# A nanobody against a putative phospholipid-binding protein

The surface this nanobody covers on its target, a putative phospholipid-binding protein, is mostly helical, with nonpolar side chains set among charged and polar ones. Every structure and binding effect described here is computed, and none has been measured.

Target sequence: MIGQASTLDTGCATEAYDSVRTHLMERQIAHRAFGRIYDLHVDCSGGRVVLQGRCRTYHTKQLAHEAALDLAESSARVDNQIVVG

Starting nanobody: QVQLVETGGGLVQAGGSLRLSCAASGRTFSTISMAWFRQAPGTEREFVALILDDGETDYADSVKGRFVISRDNDKNMAYLQMNSLKSEDTAIYYCGAFEVTWGGGGGFTISGFYWGQGTQVTVSS

Predicted complex (target, then binder):
Amino acid sequence: MIGQASTLDTGCATEAYDSVRTHLMERQIAHRAFGRIYDLHVDCSGGRVVLQGRCRTYHTKQLAHEAALDLAESSARVDNQIVVG
Amino acid sequence: QVQLVETGGGLVQAGGSLRLSCAASGRTFSTISMAWFRQAPGTEREFVALILDDGETDYADSVKGRFVISRDNDKNMAYLQMNSLKSEDTAIYYCGAFEVTWGGGGGFTISGFYWGQGTQVTVSS
């Protein structure tokens, strides 16, 4: 259904738009976490915002989570996979 | 509306360099942000680099340290300097233009997205 897949060979403007949006979200999340997240990666698909990376404190993980909620569309769910350690 | 024309593509040997140019017309260039994308046959269009209207840049991990995006607002141009080229950089490169509207708390909206017809870059081994 949505994002049918690895079998699609698309040149659609929507893909470019989504790519730029994801990069901007990543930038804004990194800024709100004061640059304390290592290897931050953000994936936006299927009404989900997935956060990956590493940080040293749960407070930093929480900052990233809150930033993602603020930046995502109101119905999006945040899946915070950032590892603290 | 914005019209974009890419130039500078060509055939180059691995390890070489190319500079791509993107000429924009139809809007005040200083208020738009620019991006480069690429697409190899059989693949999805891949983000390469962006430069915002305030000059801030970002890059795909695969090109960091090798590619440099820049802009010249007086000439309505964006550029992509591609160094240390590899065969996996072979693709059609597209210039894109968009506007970012910033809201409170770091929120943003992207409006308008235009792109050109592309320019071929081929890196031979």

Numbering runs sequentially along each chain and follows no antibody scheme. The binder's framework initially lies over target Ala16, Ser19, Val20 and His23, while its CDR2 loop meets His23, Leu24 and Arg27. CDR3 spans the target from Tyr17 to Arg32 and reaches Leu71. Each variant is made from the best design so far, called the parent.

## 1. L52G + W102L

Binder Leu52 in CDR2 rests on target Leu24, and Trp102 in CDR3 rests on target Gln28. Predicted outcome: loss of affinity. The variant has no reliable pose. Both changes remove nonpolar surface, which may loosen the fit, but their effects cannot be separated.

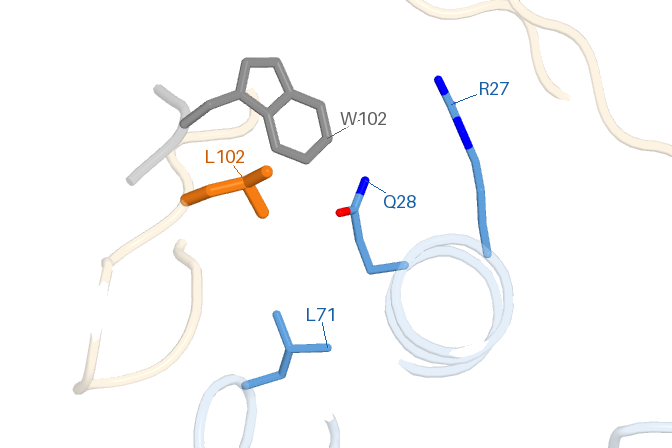
W102L near target Arg27, Gln28 and Leu71, with the old side chain in gray, the new one in orange and target residues in blue. The close-ups each come from a single predicted structure, whose polar contacts are dashed; the text counts only contacts that most of the models share.

## 2. F98K + F108S

In CDR3, Phe98 contacts target Val20, and Phe108 lies against target Arg21, Leu24, Met25, Gln28 and Leu71. This variant is predicted to bind far less strongly than the parent. Its placement on the target is uncertain. Trading two aromatic rings for a charge and a small polar group probably strips away hydrophobic packing.

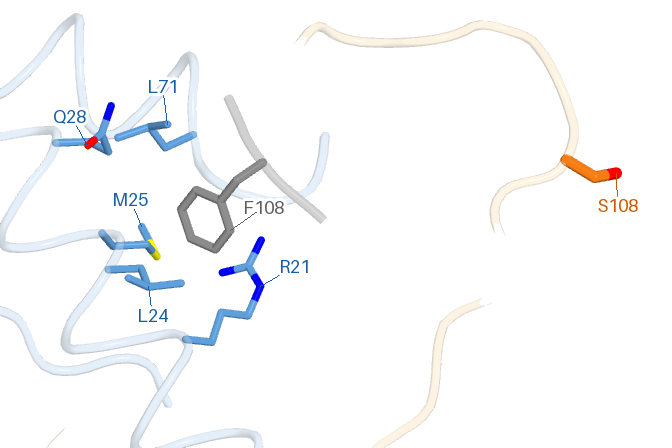
F108S, with the variant laid onto the parent's pose, beside target Arg21, Leu24, Met25, Gln28 and Leu71.

## 3. D58P + W102A + G107V + F108R

Asp58 in CDR2 hydrogen-bonds to target His23. In CDR3, Trp102 meets target Gln28, Gly107 grazes Leu71, and Phe108 covers the patch around Leu24 and Met25. Once these changes are made, the binder is expected to grip far more loosely. No dependable pose emerges. Arginine seems ill suited to a largely nonpolar patch beside target Arg21, though any of the changes could contribute.

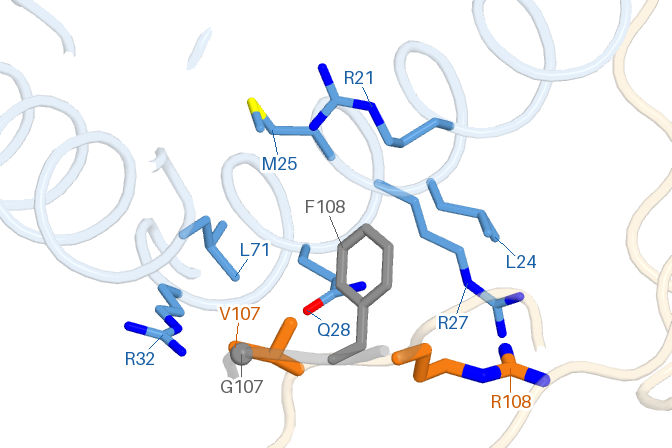
F108R and G107V with target Arg21, Leu24, Met25, Arg27, Gln28, Arg32 and Leu71.

## 4. Y59W

Tyr59 in CDR2 makes only glancing contact with target His23. Predicted outcome: essentially no change in affinity. Tryptophan is just as peripheral, although the pose shifts and binder Leu50 settles against His23. The larger ring apparently finds little to bind, and the parent stays.

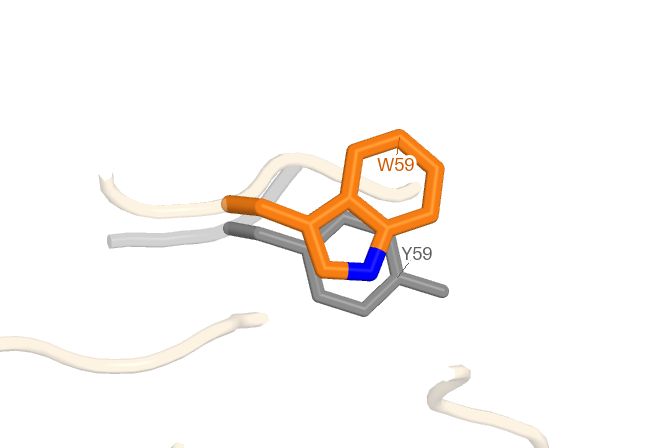
Y59W, with no target residue close enough to be drawn.

## 5. F98D

Binder Phe98 sits against target Val20. In the prediction, the variant binds about as strongly as the parent. It adopts a different pose, with Asp98 against target Leu24. The ring may therefore be dispensable, but the tie does not show that aspartate suits the original site. Phe98 is retained.

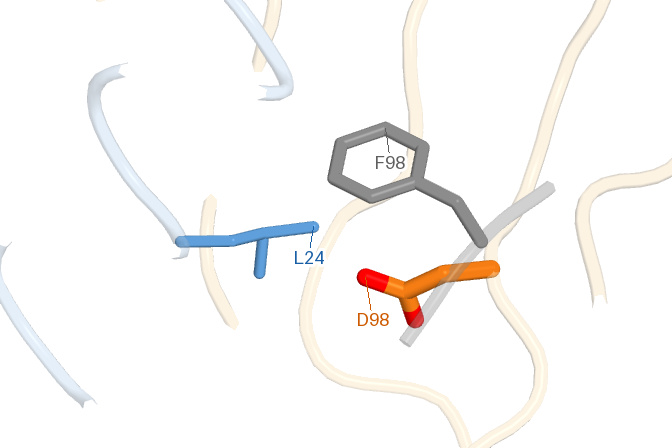
F98D beside target Leu24, with the old binder laid onto the new pose.

## 6. L50V + G106D

Leu50 in CDR2 brushes target Val20, His23 and Leu24, while the backbone of Gly106 in CDR3 hydrogen-bonds to target Gln28. With both changes, the modelled grip is looser than the parent's.

The pose shifts, Val50 has no consistent contact, and Asp106 only skims target Asp70 and Leu71. The backbone bond to Gln28 disappears, as does one from binder Gly105 to target Arg32. Repulsion between the aspartates may displace the loop, though the shorter residue at 50 could also matter.

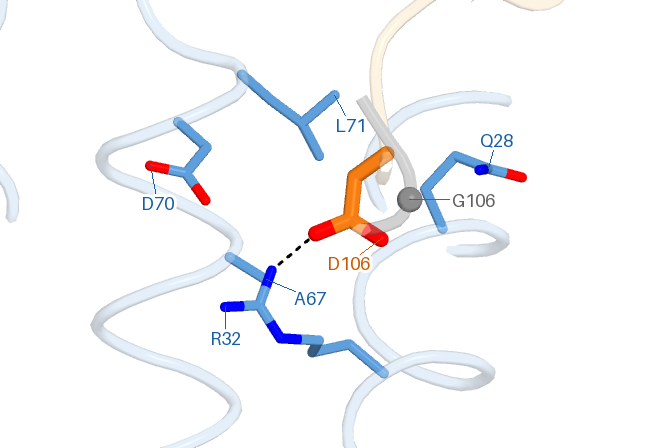
G106D with target Gln28, Arg32, Ala67, Asp70 and Leu71.

## 7. G107R

Gly107 in CDR3 is in faint contact with target Leu71. Predicted outcome: gain of affinity. The pose shifts, and Arg107 lies against target Asp70 and forms a salt bridge with it. A long, positive side chain probably helps by reaching an acidic partner that glycine cannot engage. This variant becomes the parent.

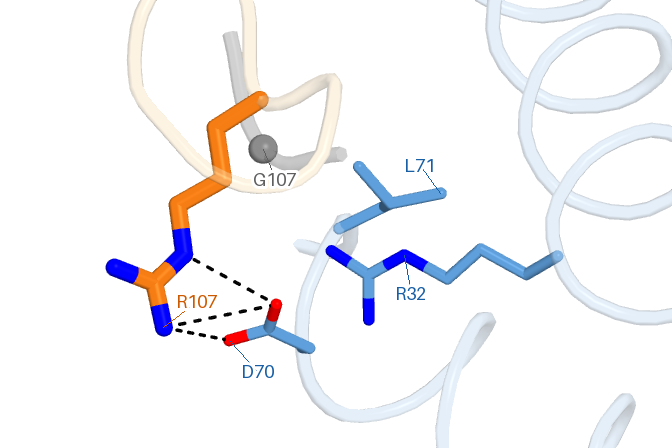
G107R with target Arg32, Asp70 and Leu71.

## 8. F108W

The ring of binder Phe108 is surrounded by target Arg21, Leu24, Met25, Gln28 and Leu71. Computed binding is far weaker than the parent's. The variant cannot be placed with confidence. Tryptophan is also aromatic, so the likely difficulty is that its larger ring does not fit this site.

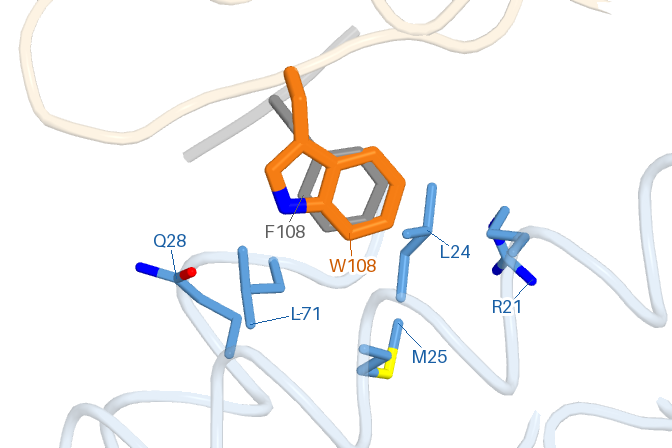
F108W among target Arg21, Leu24, Met25, Gln28 and Leu71.

## 9. R107G + I110V

Binder Arg107 pairs with target Asp70, and Ile110 in CDR3 contacts target Tyr17, Val20, Arg21 and Leu24. After these changes, the binder is expected to hold the target less tightly. Gly107 gives up the salt bridge, and Val110 no longer reaches Leu24. Undoing the arginine's earlier gain could explain the result, so the cost of valine is unknown.

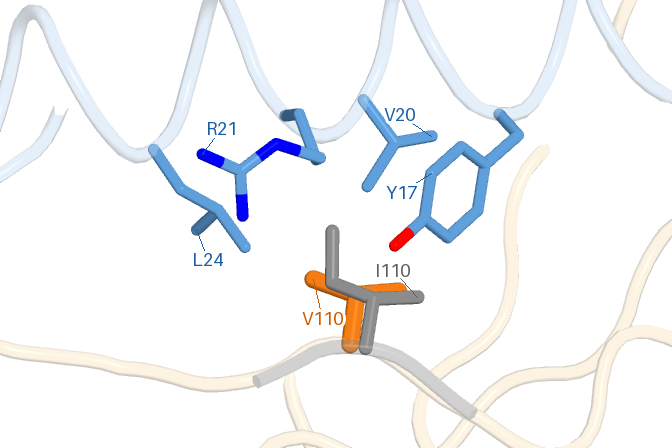
I110V with target Tyr17, Val20, Arg21 and Leu24.

## 10. L50Y + F98R

Binder Leu50 lightly touches target Val20 and His23, and Phe98 leans on Val20. Predicted outcome: loss of affinity.

In a shifted pose, Tyr50 meets target Ser19 and Arg98 meets Tyr17. CDR2 gains contacts, including a salt bridge from Asp53 to target Arg27. However, framework Phe37 leaves target Ala16 and Val20, and Phe47 leaves His23. The new contacts apparently do not repay that lost packing.

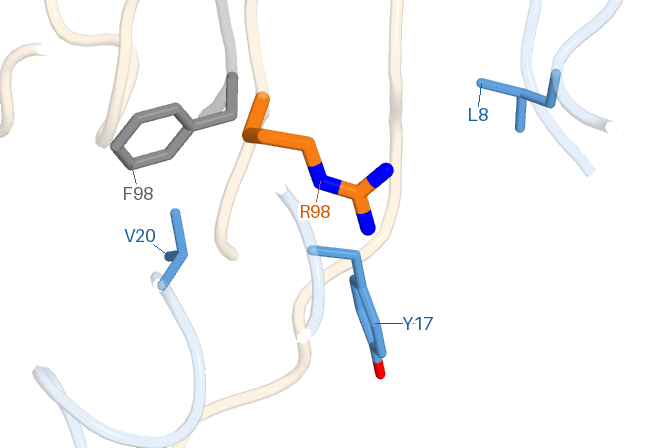
F98R with target Leu8, Tyr17 and Val20.

## 11. G104P + G106P

In CDR3, Gly104 has no lasting target contact, and Gly106 makes a backbone hydrogen bond to target Gln28. The variant is predicted to bind more strongly than the parent.

Pro106 keeps that bond and adds packing against target Arg32, Ala67, Asp70 and Leu71, while Pro104 stays clear of the target. Binder Leu52, Asp54 and Trp102 gain contacts with target Arg27, although Gly105 loses its bond to Arg32. The prolines may help both by adding contact and by stiffening a glycine-rich loop. Both are carried forward.

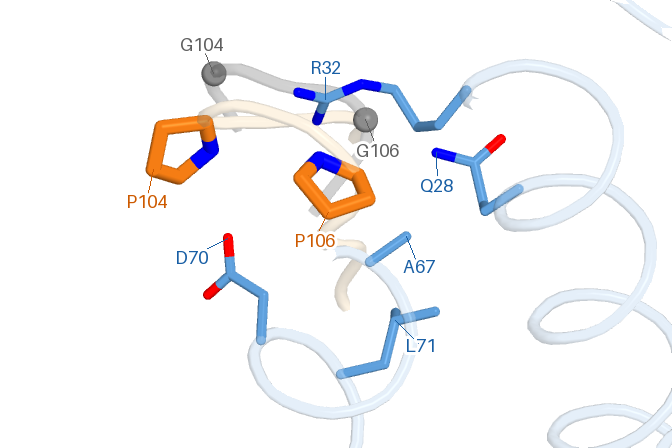
G106P and G104P with target Gln28, Arg32, Ala67, Asp70 and Leu71.

## 12. A35L + D54E + P106L + F108M

Ala35 in CDR1 grazes target Val20, and Asp54 in CDR2 forms a salt bridge with target Arg27. Binder Pro106 and Phe108 lie between target Leu71 and the helix bearing Gln28. Once these changes are made, the modelled grip is much looser.

Glu54 preserves the salt bridge and Leu35 skims target Ala16. Leu106 loses the Gln28 bond and most of its packing, and Met108 holds only target Arg21 and Leu24. The pose shifts, moving framework Phe37 off target Ala16 and Val20. Weaker CDR3 anchoring is a plausible cause, though no single change is isolated.

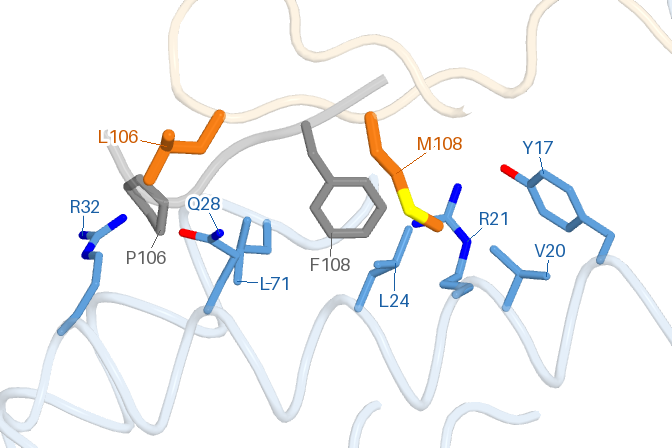
F108M and P106L with target Tyr17, Val20, Arg21, Leu24, Gln28, Arg32 and Leu71.

## 13. Y114F

Tyr114 in CDR3 rests on Gly3, near the start of the target chain. Predicted outcome: affinity about unchanged. Phe114 only brushes target Ser6, suggesting that neither the hydroxyl nor the Gly3 contact contributes much. The parent is kept.

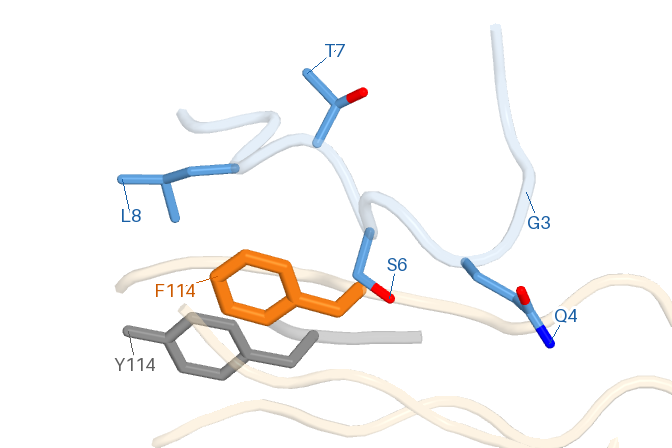
Y114F with target Gly3, Gln4, Ser6, Thr7 and Leu8.

## 14. R107F + I110F

Binder Arg107 is salt-bridged to target Asp70, and Ile110 lies on target Tyr17, Arg21 and Leu24. This variant's predicted binding falls far below the parent's.

Phe107 still touches Asp70 but cannot pair with its charge, and binder Pro106 loses target Arg32. Phe110 adds contact with target Val20. The missing salt bridge probably accounts for part of the drop, and the bulkier residue at 110 may also strain the fit.

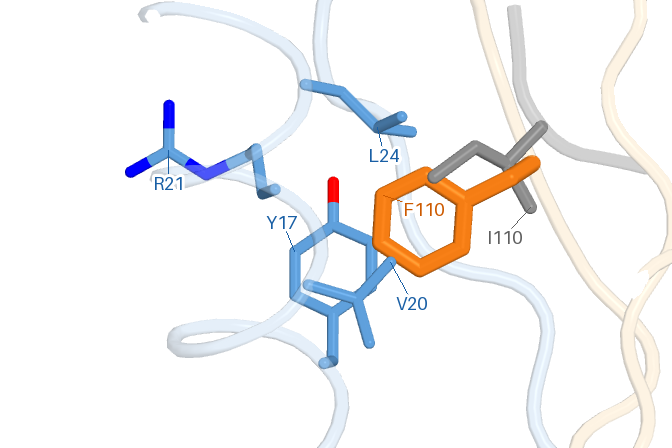
I110F with target Tyr17, Val20, Arg21 and Leu24.

## 15. F108Y

Binder Phe108 occupies the site formed by target Arg21, Leu24, Met25, Gln28 and Leu71. With a hydroxyl added to the ring, the binder is expected to grip far more loosely.

Tyr108 keeps most of the packing and hydrogen-bonds to the backbone of target Arg21, while binder Arg107 stops packing against Asp70. These contacts do not fully explain so large a loss. Burying the hydroxyl may cost more than its bond returns, and, as with tryptophan, there may be no room for extra bulk.

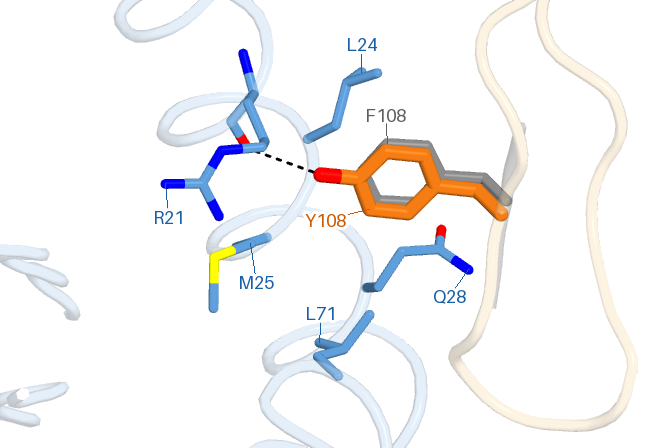
F108Y among target Arg21, Leu24, Met25, Gln28 and Leu71.

## 16. P106A

Binder Pro106 bonds through its backbone to target Gln28 and nestles against Arg32, Ala67, Asp70 and Leu71. Predicted outcome: loss of affinity.

Ala106 keeps the Gln28 bond and gains a backbone bond to Asp70, but packs only against Ala67 and Leu71. Because Pro104 is still present, this isolates a benefit of proline at 106, probably from its shape and rigidity.

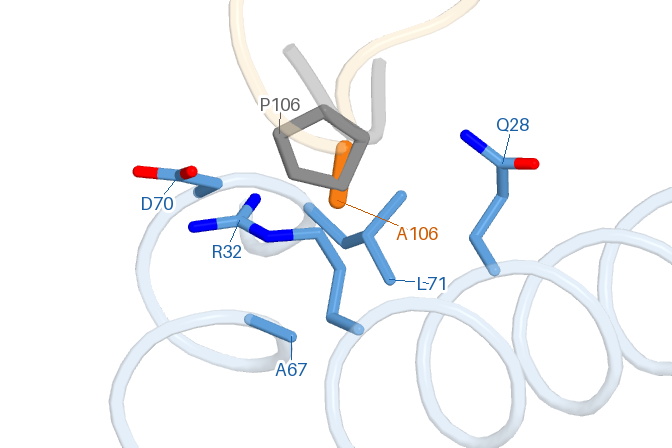
P106A with target Gln28, Arg32, Ala67, Asp70 and Leu71.

## 17. D58I + G105S + G112F + Y114F

Binder Asp58 hydrogen-bonds to target His23 but sits near the like charge of target Glu26. In CDR3, Gly105 grazes target Gln28 and Arg32, Gly112 makes no regular contact, and Tyr114 rests on Gly3. The variant is computed to bind more strongly than the parent.

Ile58 packs against His23 and removes the like-charge pairing. Ser105 lightly touches target Arg32 and Asp70, Phe114 skims Gly3 and Gln4, and Phe112 stays off the target. Binder Asp54 loses its salt bridge to Arg27, and Val100 loses Leu24. Relief of repulsion at 58 is a plausible but unproven explanation, and Y114F made little difference alone. All four changes are kept.

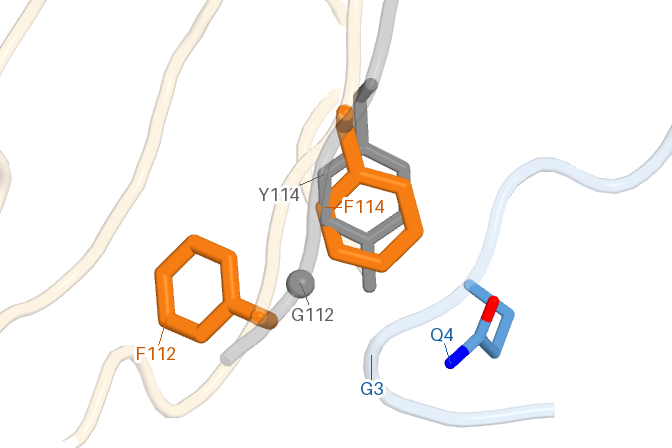
Y114F and G112F with target Gly3 and Gln4.

## The best design and what the target wants

Variant 17 is the best overall, carrying D58I + G104P + G105S + G106P + G107R + G112F + Y114F. It is predicted to bind far more strongly than the starting nanobody, with a confidently modelled interface.

Final nanobody: QVQLVETGGGLVQAGGSLRLSCAASGRTFSTISMAWFRQAPGTEREFVALILDDGETIYADSVKGRFVISRDNDKNMAYLQMNSLKSEDTAIYYCGAFEVTWGPSPRFTISFFFWGQGTQVTVSS

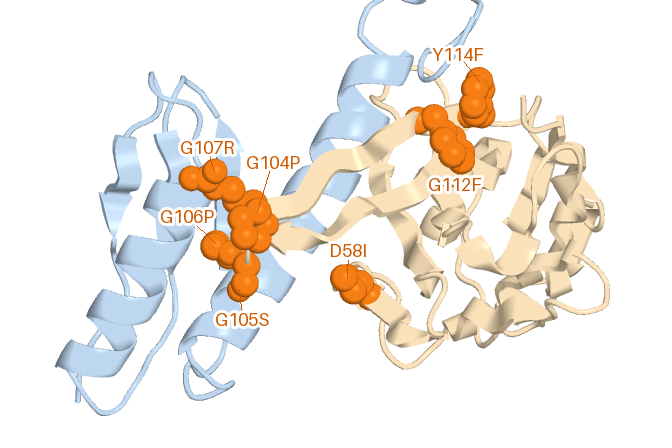
The whole final complex, with the target in pale blue, the binder in pale orange and side chains that differ from the start as orange spheres.

The predictions most clearly favor three neighboring CDR3 residues. Position 106 wants proline, fitted against target Arg32, Ala67, Asp70 and Leu71 with a backbone bond to Gln28. Position 107 wants arginine to pair with target Asp70. Position 108 wants phenylalanine in the site around target Leu24, Met25 and Leu71, where even tyrosine or tryptophan brings a large predicted loss.

The remaining interface is mostly nonpolar packing along the target helix. Binder Phe37, Phe98, Ile110 and Phe113 cover the region around target Tyr17 and Val20, and Phe47 and Ile58 meet His23. Binder Leu52, Glu56 and Trp102 surround target Arg27, with Glu56 supplying a salt bridge. These preferences are less certain, because most were tested only in combination or not at all. Positions 59 and 114 tolerate the aromatic swaps tried.

The predictions favor avoiding any replacement of Phe108 or loss of the positive charge at 107. More tentatively, they argue against acidic side chains near target Asp70 or Glu26, and against changes that pull the framework off target Ala16 and Val20. An added hydrogen bond or salt bridge does not ensure better predicted binding when packing is lost with it.